# Mutating a minibinder against ribosomal protein uS19

The target was small ribosomal subunit protein uS19 from Buchnera aphidicola subsp. Schizaphis graminum: MPRSLKKGPFIDVSLLKKVEKAVKINDKKPLKTWSRRSTVFPNMVGLTISVHNGRHHIPIFITEEMVGHKLGEFSLTRTYRGHTADKKVKKR

The starting design was a 64-residue minibinder: PESLVEYVERKYGEYDEEIEMWLRAFESRRISRRLMRRFLRRQAQEPENREIARDLLRFLEENQ

Modelled complex:
């Protein structure tokens, strides 16, 4: 029997419940959350989570490479510019 | 052939909830074998999960 996640990465309980429900009924509808502190869990992969950045909900499609990171890392709190693939793209 | 989840449930009576979540995500094909192995390697660094993590890594190697 699995033991509690109390020692594991943080996730907001309300978000976890939304994710579990969406997975159970196979619902791909975007989920809204304010919980920037929550960790991306593996059962979120394939879902779209709209994370509030202080001004707008930013829709984020969850990929497997995001697992283990915090949702806030992908919902920037400041105006974002220059992102294409790498921040060191100076010019052609 | 026996699945990773079937193997774990047959062999282990108590284990970390985080491991269960990853097992179910893997069985439902939400995450790749590569990511599952990476997770298990990290779990093998924790004394509490070392044995089960190493065992599951071996299982993945032998059955896929």
């Amino acid at each position: 029997m699995p033991r509690s996640l109390k020692k594991g990465p943080f996730i907001d309980v309300s978000l976890l419940k939304k994710v579990e429900k969406a997975v159970k009924i196979n619902d791909k509808k975007p989920l809204k959350t304010w919980s920037r502190r929550s960790t991306v869990f593996p059962n979120m992969v394939g879902l779209t989570i709209s994370v509030h950045n202080g001004r707008h909900h930013i829709p984020i499609f969850i990929t497997e490479e995001m697992v283990g990171h915090k949702l806030g890392e992908f919902s920037l709190t400041r105006t974002y510019r220059g992102h294409t693939a790498d921040k060191k793209v100076k010019k052609r | 052939p026996e699945s990773l989840v079937e193997y774990v449930e047959r062999k282990y009576g108590e284990y970390d909830e985080e491991i269960e979540m990853w097992l179910r995500a893997f069985e439902s094909r939400r995450i790749s074998r590569r990511l599952m192995r990476r997770f298990l390697r990290r779990q093998a660094q924790e004394p509490e999960n070392r044995e089960i993590a190493r065992d599951l890594l071996r299982f993945l190697e032998e059955n896929q």

The site included the target's basic N-terminal segment and a largely nonpolar patch around its F41, P42, V45 and V67, bordered by N43 and E64. The binder met it mainly with helix 2, the flanking loops and the start of helix 3. All structures and binding outcomes here were predicted computationally, not measured. Each mutant was made from, and compared with, the incumbent, the best binder design up to that point.

## The target's N-terminus and central patch

G13->Y replaced a binder loop glycine that shared a backbone hydrogen bond with target M1. Computed binding went down. The mutant could not be placed reliably on the target; the loop may need a backbone shape that glycine adopts most easily.

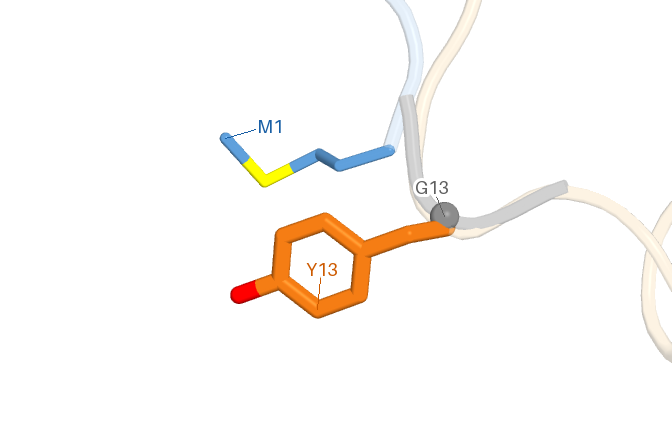
G13->Y overlaid on the earlier pose near target M1, with the old residue gray, the new one orange and the target blue. Throughout, dashed lines are the polar contacts of just the one model drawn; the discussion ignores those that don't recur across predictions.

M21->Y changed a helix 2 methionine that lay against target F41, P42 and N43. It was predicted to destabilize the complex. No dependable binding mode emerged, perhaps because a rigid aromatic ring was too bulky for this spot.

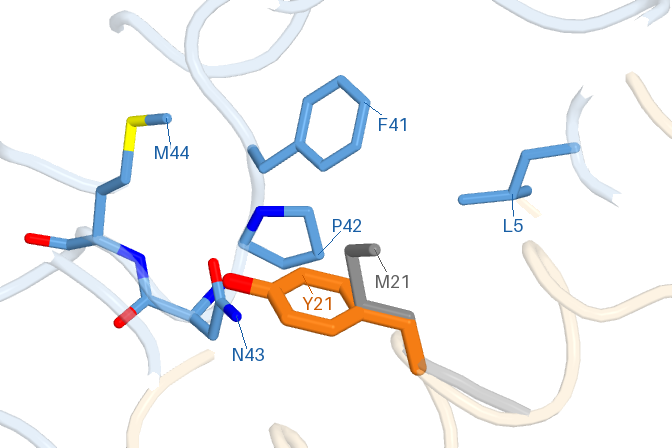
M21->Y overlaid on the earlier pose, with target L5, F41, P42, N43 and M44.

L35->S altered a helix 3 leucine in contact with target E64 and V67. The mutation was computed to be unfavorable. The binder's position became uncertain, plausibly because a small polar serine could not cover the target's valine as leucine had.

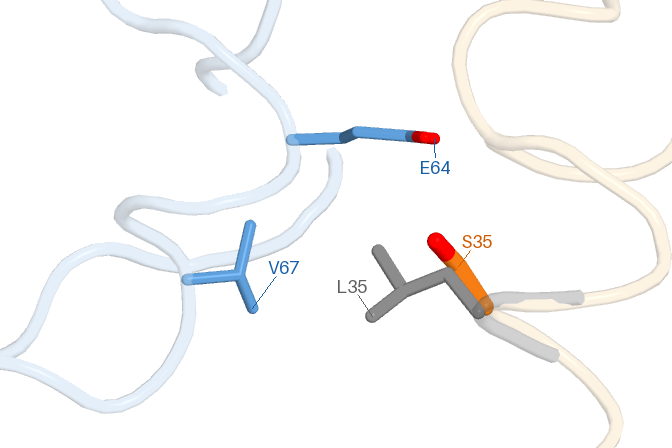
L35->S overlaid on the earlier pose, beside target E64 and V67.

E17->Y replaced a helix 2 glutamate that ran along target P2, R3, S4 and L5, with a backbone hydrogen bond to R3. The modelled interface improved, and this mutant became the incumbent. Tyrosine kept only the contact with target L5, suggesting that a ring against a leucine was worth more than glutamate's broader spread of contacts.

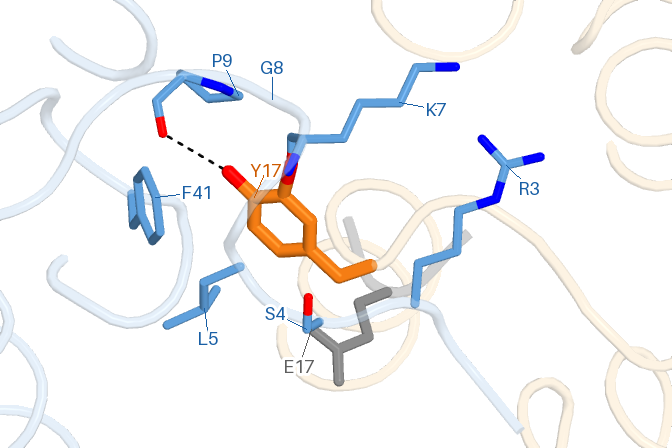
E17->Y with nearby target residues, including R3, S4, L5 and F41.

G13->K returned to the loop glycine, which now only grazed target M1. The mutant was expected to be a weaker binder and was dropped. Like tyrosine, lysine left the docking unresolved, consistent with a loop that relies on glycine's flexibility.

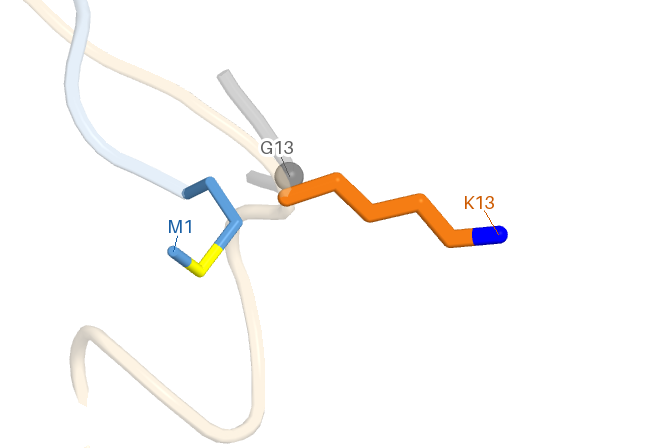
G13->K overlaid on the earlier pose, near target M1.

## Helix 2 and its flanking loops

Y15->I + A25->S + Q45->G changed three parts of the binder. Loop residue Y15 had touched target P2 and made a backbone hydrogen bond with target R3, A25 in helix 2 had rested on target P42, and Q45 in helix 3 had no lasting target contact. Computed binding went up sharply, and all three mutations were carried forward.

Binder S25 stayed against target P42 and added a hydrogen bond to the backbone of target N43, while I15 and G45 made no persistent contact. The binder also shifted: its Y17 moved from target L5 to L16, and its E18 drew back from target P9. A small hydroxyl suits a tight space beside exposed backbone, but the gain could not be assigned to any one mutation.

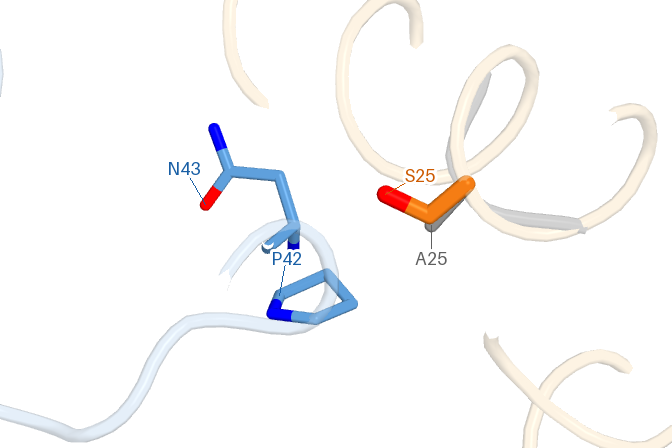
A25->S with target P42 and N43.

Y12->F + Y17->E + S25->A combined two reversions with a change in helix 1, where Y12 had no regular target partner. Binder Y17 had touched target L16 and hydrogen-bonded to target E20, while S25 had engaged target P42 and N43. The modelled interface deteriorated, so the incumbent stayed.

Binder F12 remained off the interface, E17 only brushed target R3 and L5, and A25 kept target P42 but lost the hydrogen bond. Binder I31 gained contact with target V45. The losses at positions 17 and 25 were the likely cost, though their shares could not be separated.

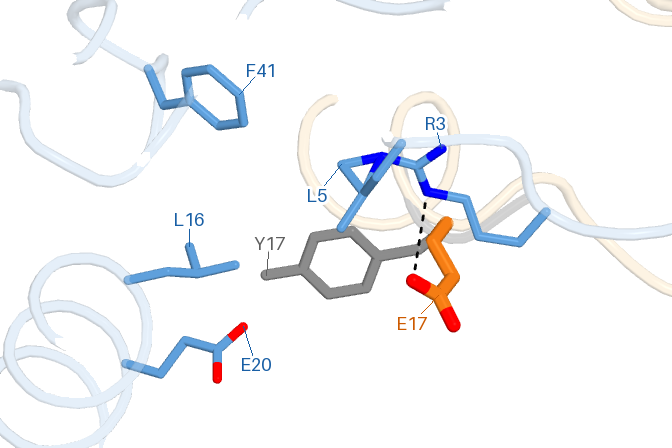
Y17->E with target R3, L5, L16, E20 and F41.

I31->F enlarged a residue in the loop after helix 2 that sat against target P42. It was predicted to destabilize the complex severely. No convincing arrangement was found, suggesting that the loop had too little room for a phenyl ring.

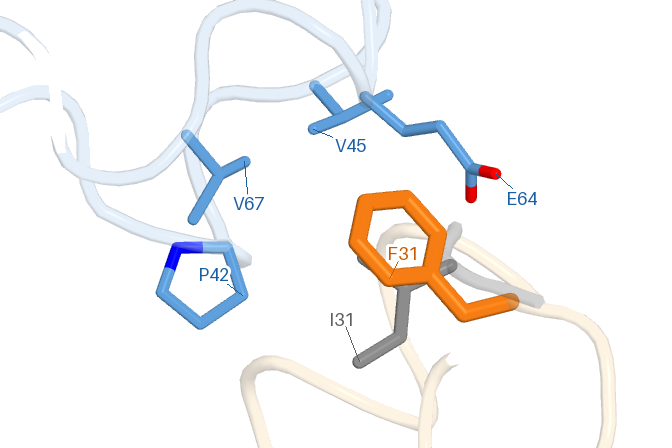
I31->F overlaid on the earlier pose, with target P42, V45, E64 and V67.

## The charged edge

E18->Q neutralized a helix 2 glutamate that only skimmed target G8 and P9. Computed binding fell steeply, and the mutant had no well-defined placement. Such light contacts did not explain the loss; longer-range attraction to the target's basic N-terminal segment may have mattered.

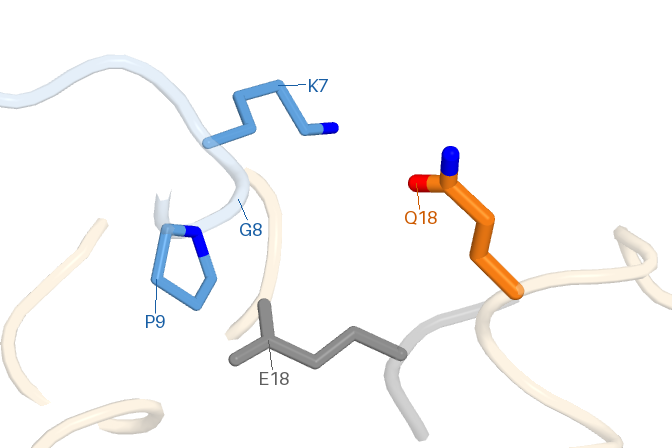
E18->Q overlaid on the earlier pose, near target K7, G8 and P9.

E48->W replaced a helix 4 glutamate whose salt bridge, originally to target R3, was now to target K7. The mutation was computed to be highly unfavorable. Tryptophan found no lasting partner on the target, so the binder probably gave up a useful charge pair for nothing.

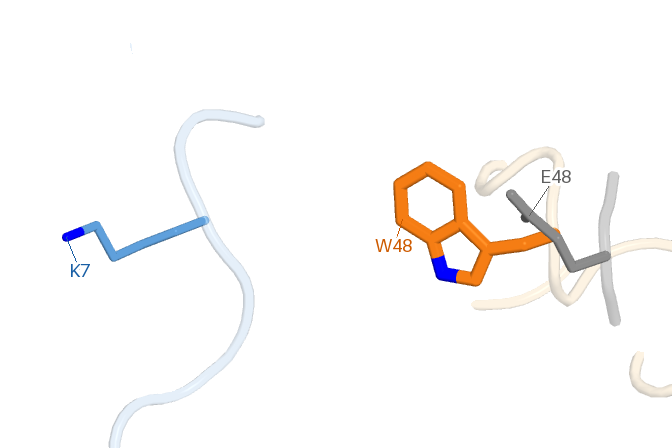
E48->W with target K7.

## The hydrophobic center and its rim

W22->L + I31->V + L35->H altered a nonpolar cluster. Binder W22 in helix 2 had covered target P42 and V67, I31 had met target P42, and L35 had met target E64 and V67. The mutant was expected to be a much weaker binder. It could not be docked with confidence; two smaller side chains and a more polar one probably covered the patch poorly, though none could be blamed alone.

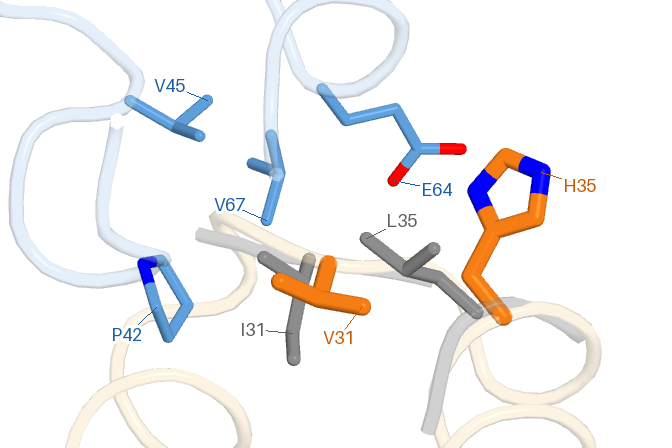
I31->V + L35->H overlaid on the earlier pose, with target P42, V45, E64 and V67.

M21->W put tryptophan in place of the methionine lying across target F41, P42 and N43. The modelled interface deteriorated badly. As with tyrosine here, the binding mode was uncertain, again pointing to limited space for aromatic rings.

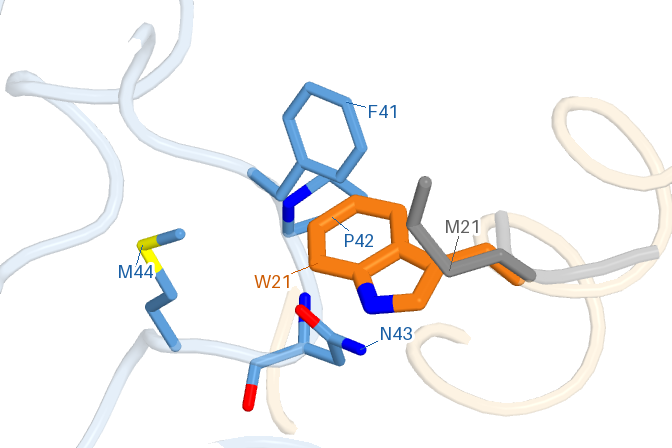
M21->W overlaid on the earlier pose, with target F41, P42, N43 and M44.

Y17->K exchanged the tyrosine that touched target L16 and hydrogen-bonded to target E20. Computed binding dropped a long way, leaving no trustworthy placement. Lysine could in principle pair with that glutamate, but it lacks the ring's flat surface and may have been repelled by the target's nearby basic residues.

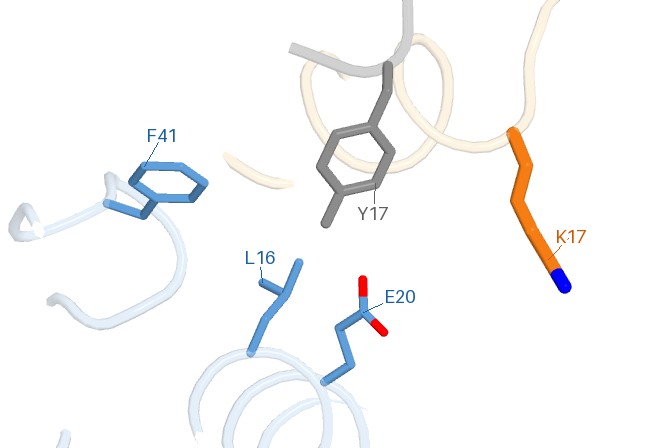
Y17->K overlaid on the earlier pose, with target L16, E20 and F41.

M21->I introduced a branched side chain where methionine met target F41, P42 and N43. It was predicted to stabilize the complex, and the mutant became the incumbent. Isoleucine kept the same partners, while binder Y17 moved from target L16 back to L5 and binder E20 gained a salt bridge with target R3. Similar in size to methionine but less flexible, isoleucine may have filled the space with less freedom to lose on binding.

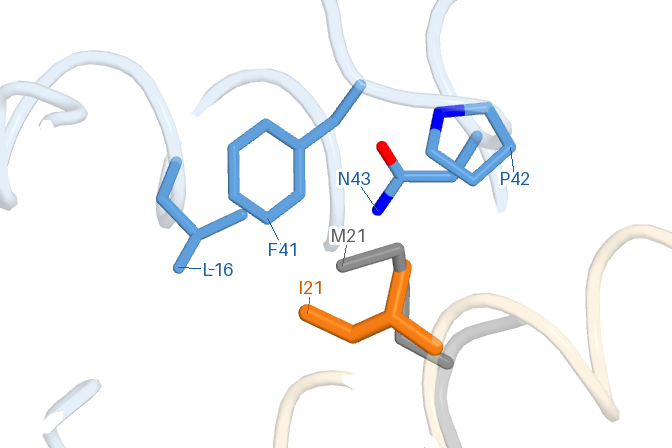
M21->I with target L16, F41, P42 and N43.

## Around target P9 and E64

E18->Y + W22->V + S32->G spanned the interface. Binder E18 had rested against target P9, W22 had covered target P42 and V67, and loop residue S32 had hydrogen-bonded to target E64 through both backbone and side chain. The combination was computed to be very unfavorable. No reliable complex emerged, and the loss of the charge, the large ring or the hydroxyl could each have contributed.

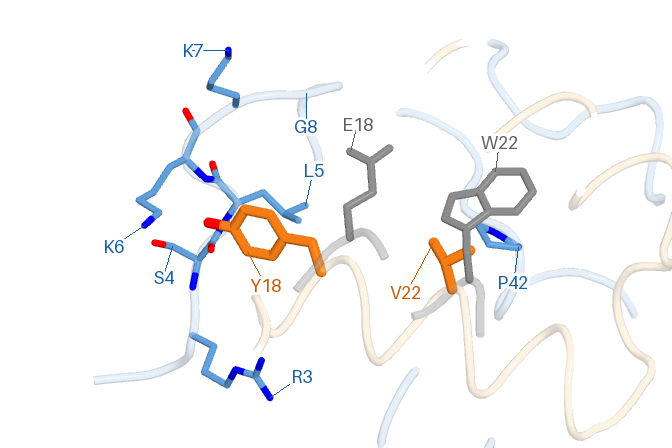
E18->Y + W22->V overlaid on the earlier pose, with target R3 through G8 and P42.

E18->R reversed the charge of the glutamate beside target P9. The mutant was expected to be a far weaker binder and was not kept. Arginine reached target G8, I11 and F41, and the binder shifted, bringing its I19 against target L5 and G8. Binder Y17 traded target L5 for L16 and lost its hydrogen bond to target E20, and the salt bridge from binder E20 to target R3 broke. Together with the glutamine result, this suggested that negative charge at position 18 mattered more than added contact.

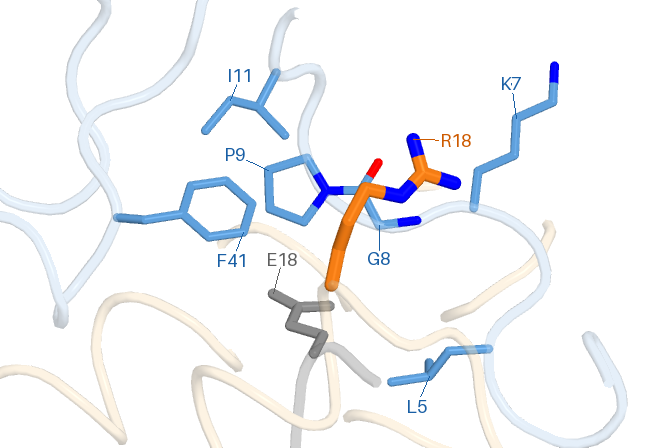
E18->R with target L5, K7, G8, P9, I11 and F41.

## The whole interface

The best design carried Y15->I + E17->Y + M21->I + A25->S + Q45->G. It was expected to be a much stronger binder than the starting design, and its interface was predicted with confidence.

Its sequence was: PESLVEYVERKYGEIDYEIEIWLRSFESRRISRRLMRRFLRRQAGEPENREIARDLLRFLEENQ

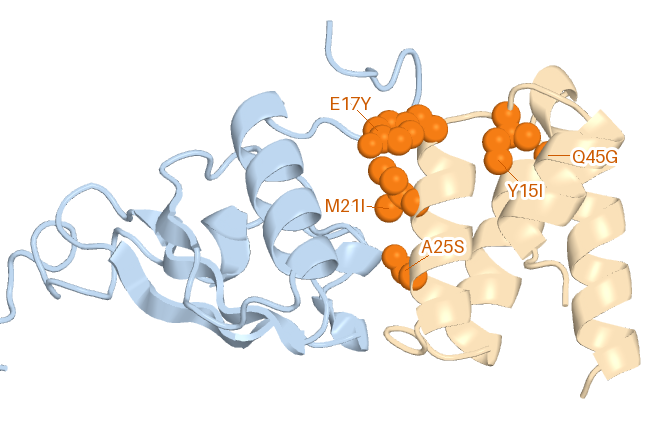
The final complex, with the target pale blue, the binder pale orange and side chains that differ from the start as orange spheres.

The predictions favored a closely fitted nonpolar center, with binder I21, W22, I31 and L35 covering target F41, P42, V45 and V67. Positions 21 and 31 did better with aliphatic side chains than with aromatic ones, and position 35 with leucine than with serine. Tyrosine was the best residue tried at 17, offering a ring to target L5 and a hydrogen bond to target E20. Binder S25 and S32 added hydrogen bonds to target N43 and E64, although they, like W22, were changed only in combinations. Binder R30, which bonded to the backbone of target V45, went untested.

Toward the target's basic N-terminal segment, the predictions favored acidic binder residues: E18 near target P9, E48 paired with target K7, and the untested E20 paired with target R3. They argued against removing the negative charge at binder position 18 or 48, placing lysine at 17, replacing the loop glycine at 13, and either crowding or thinning the hydrophobic center.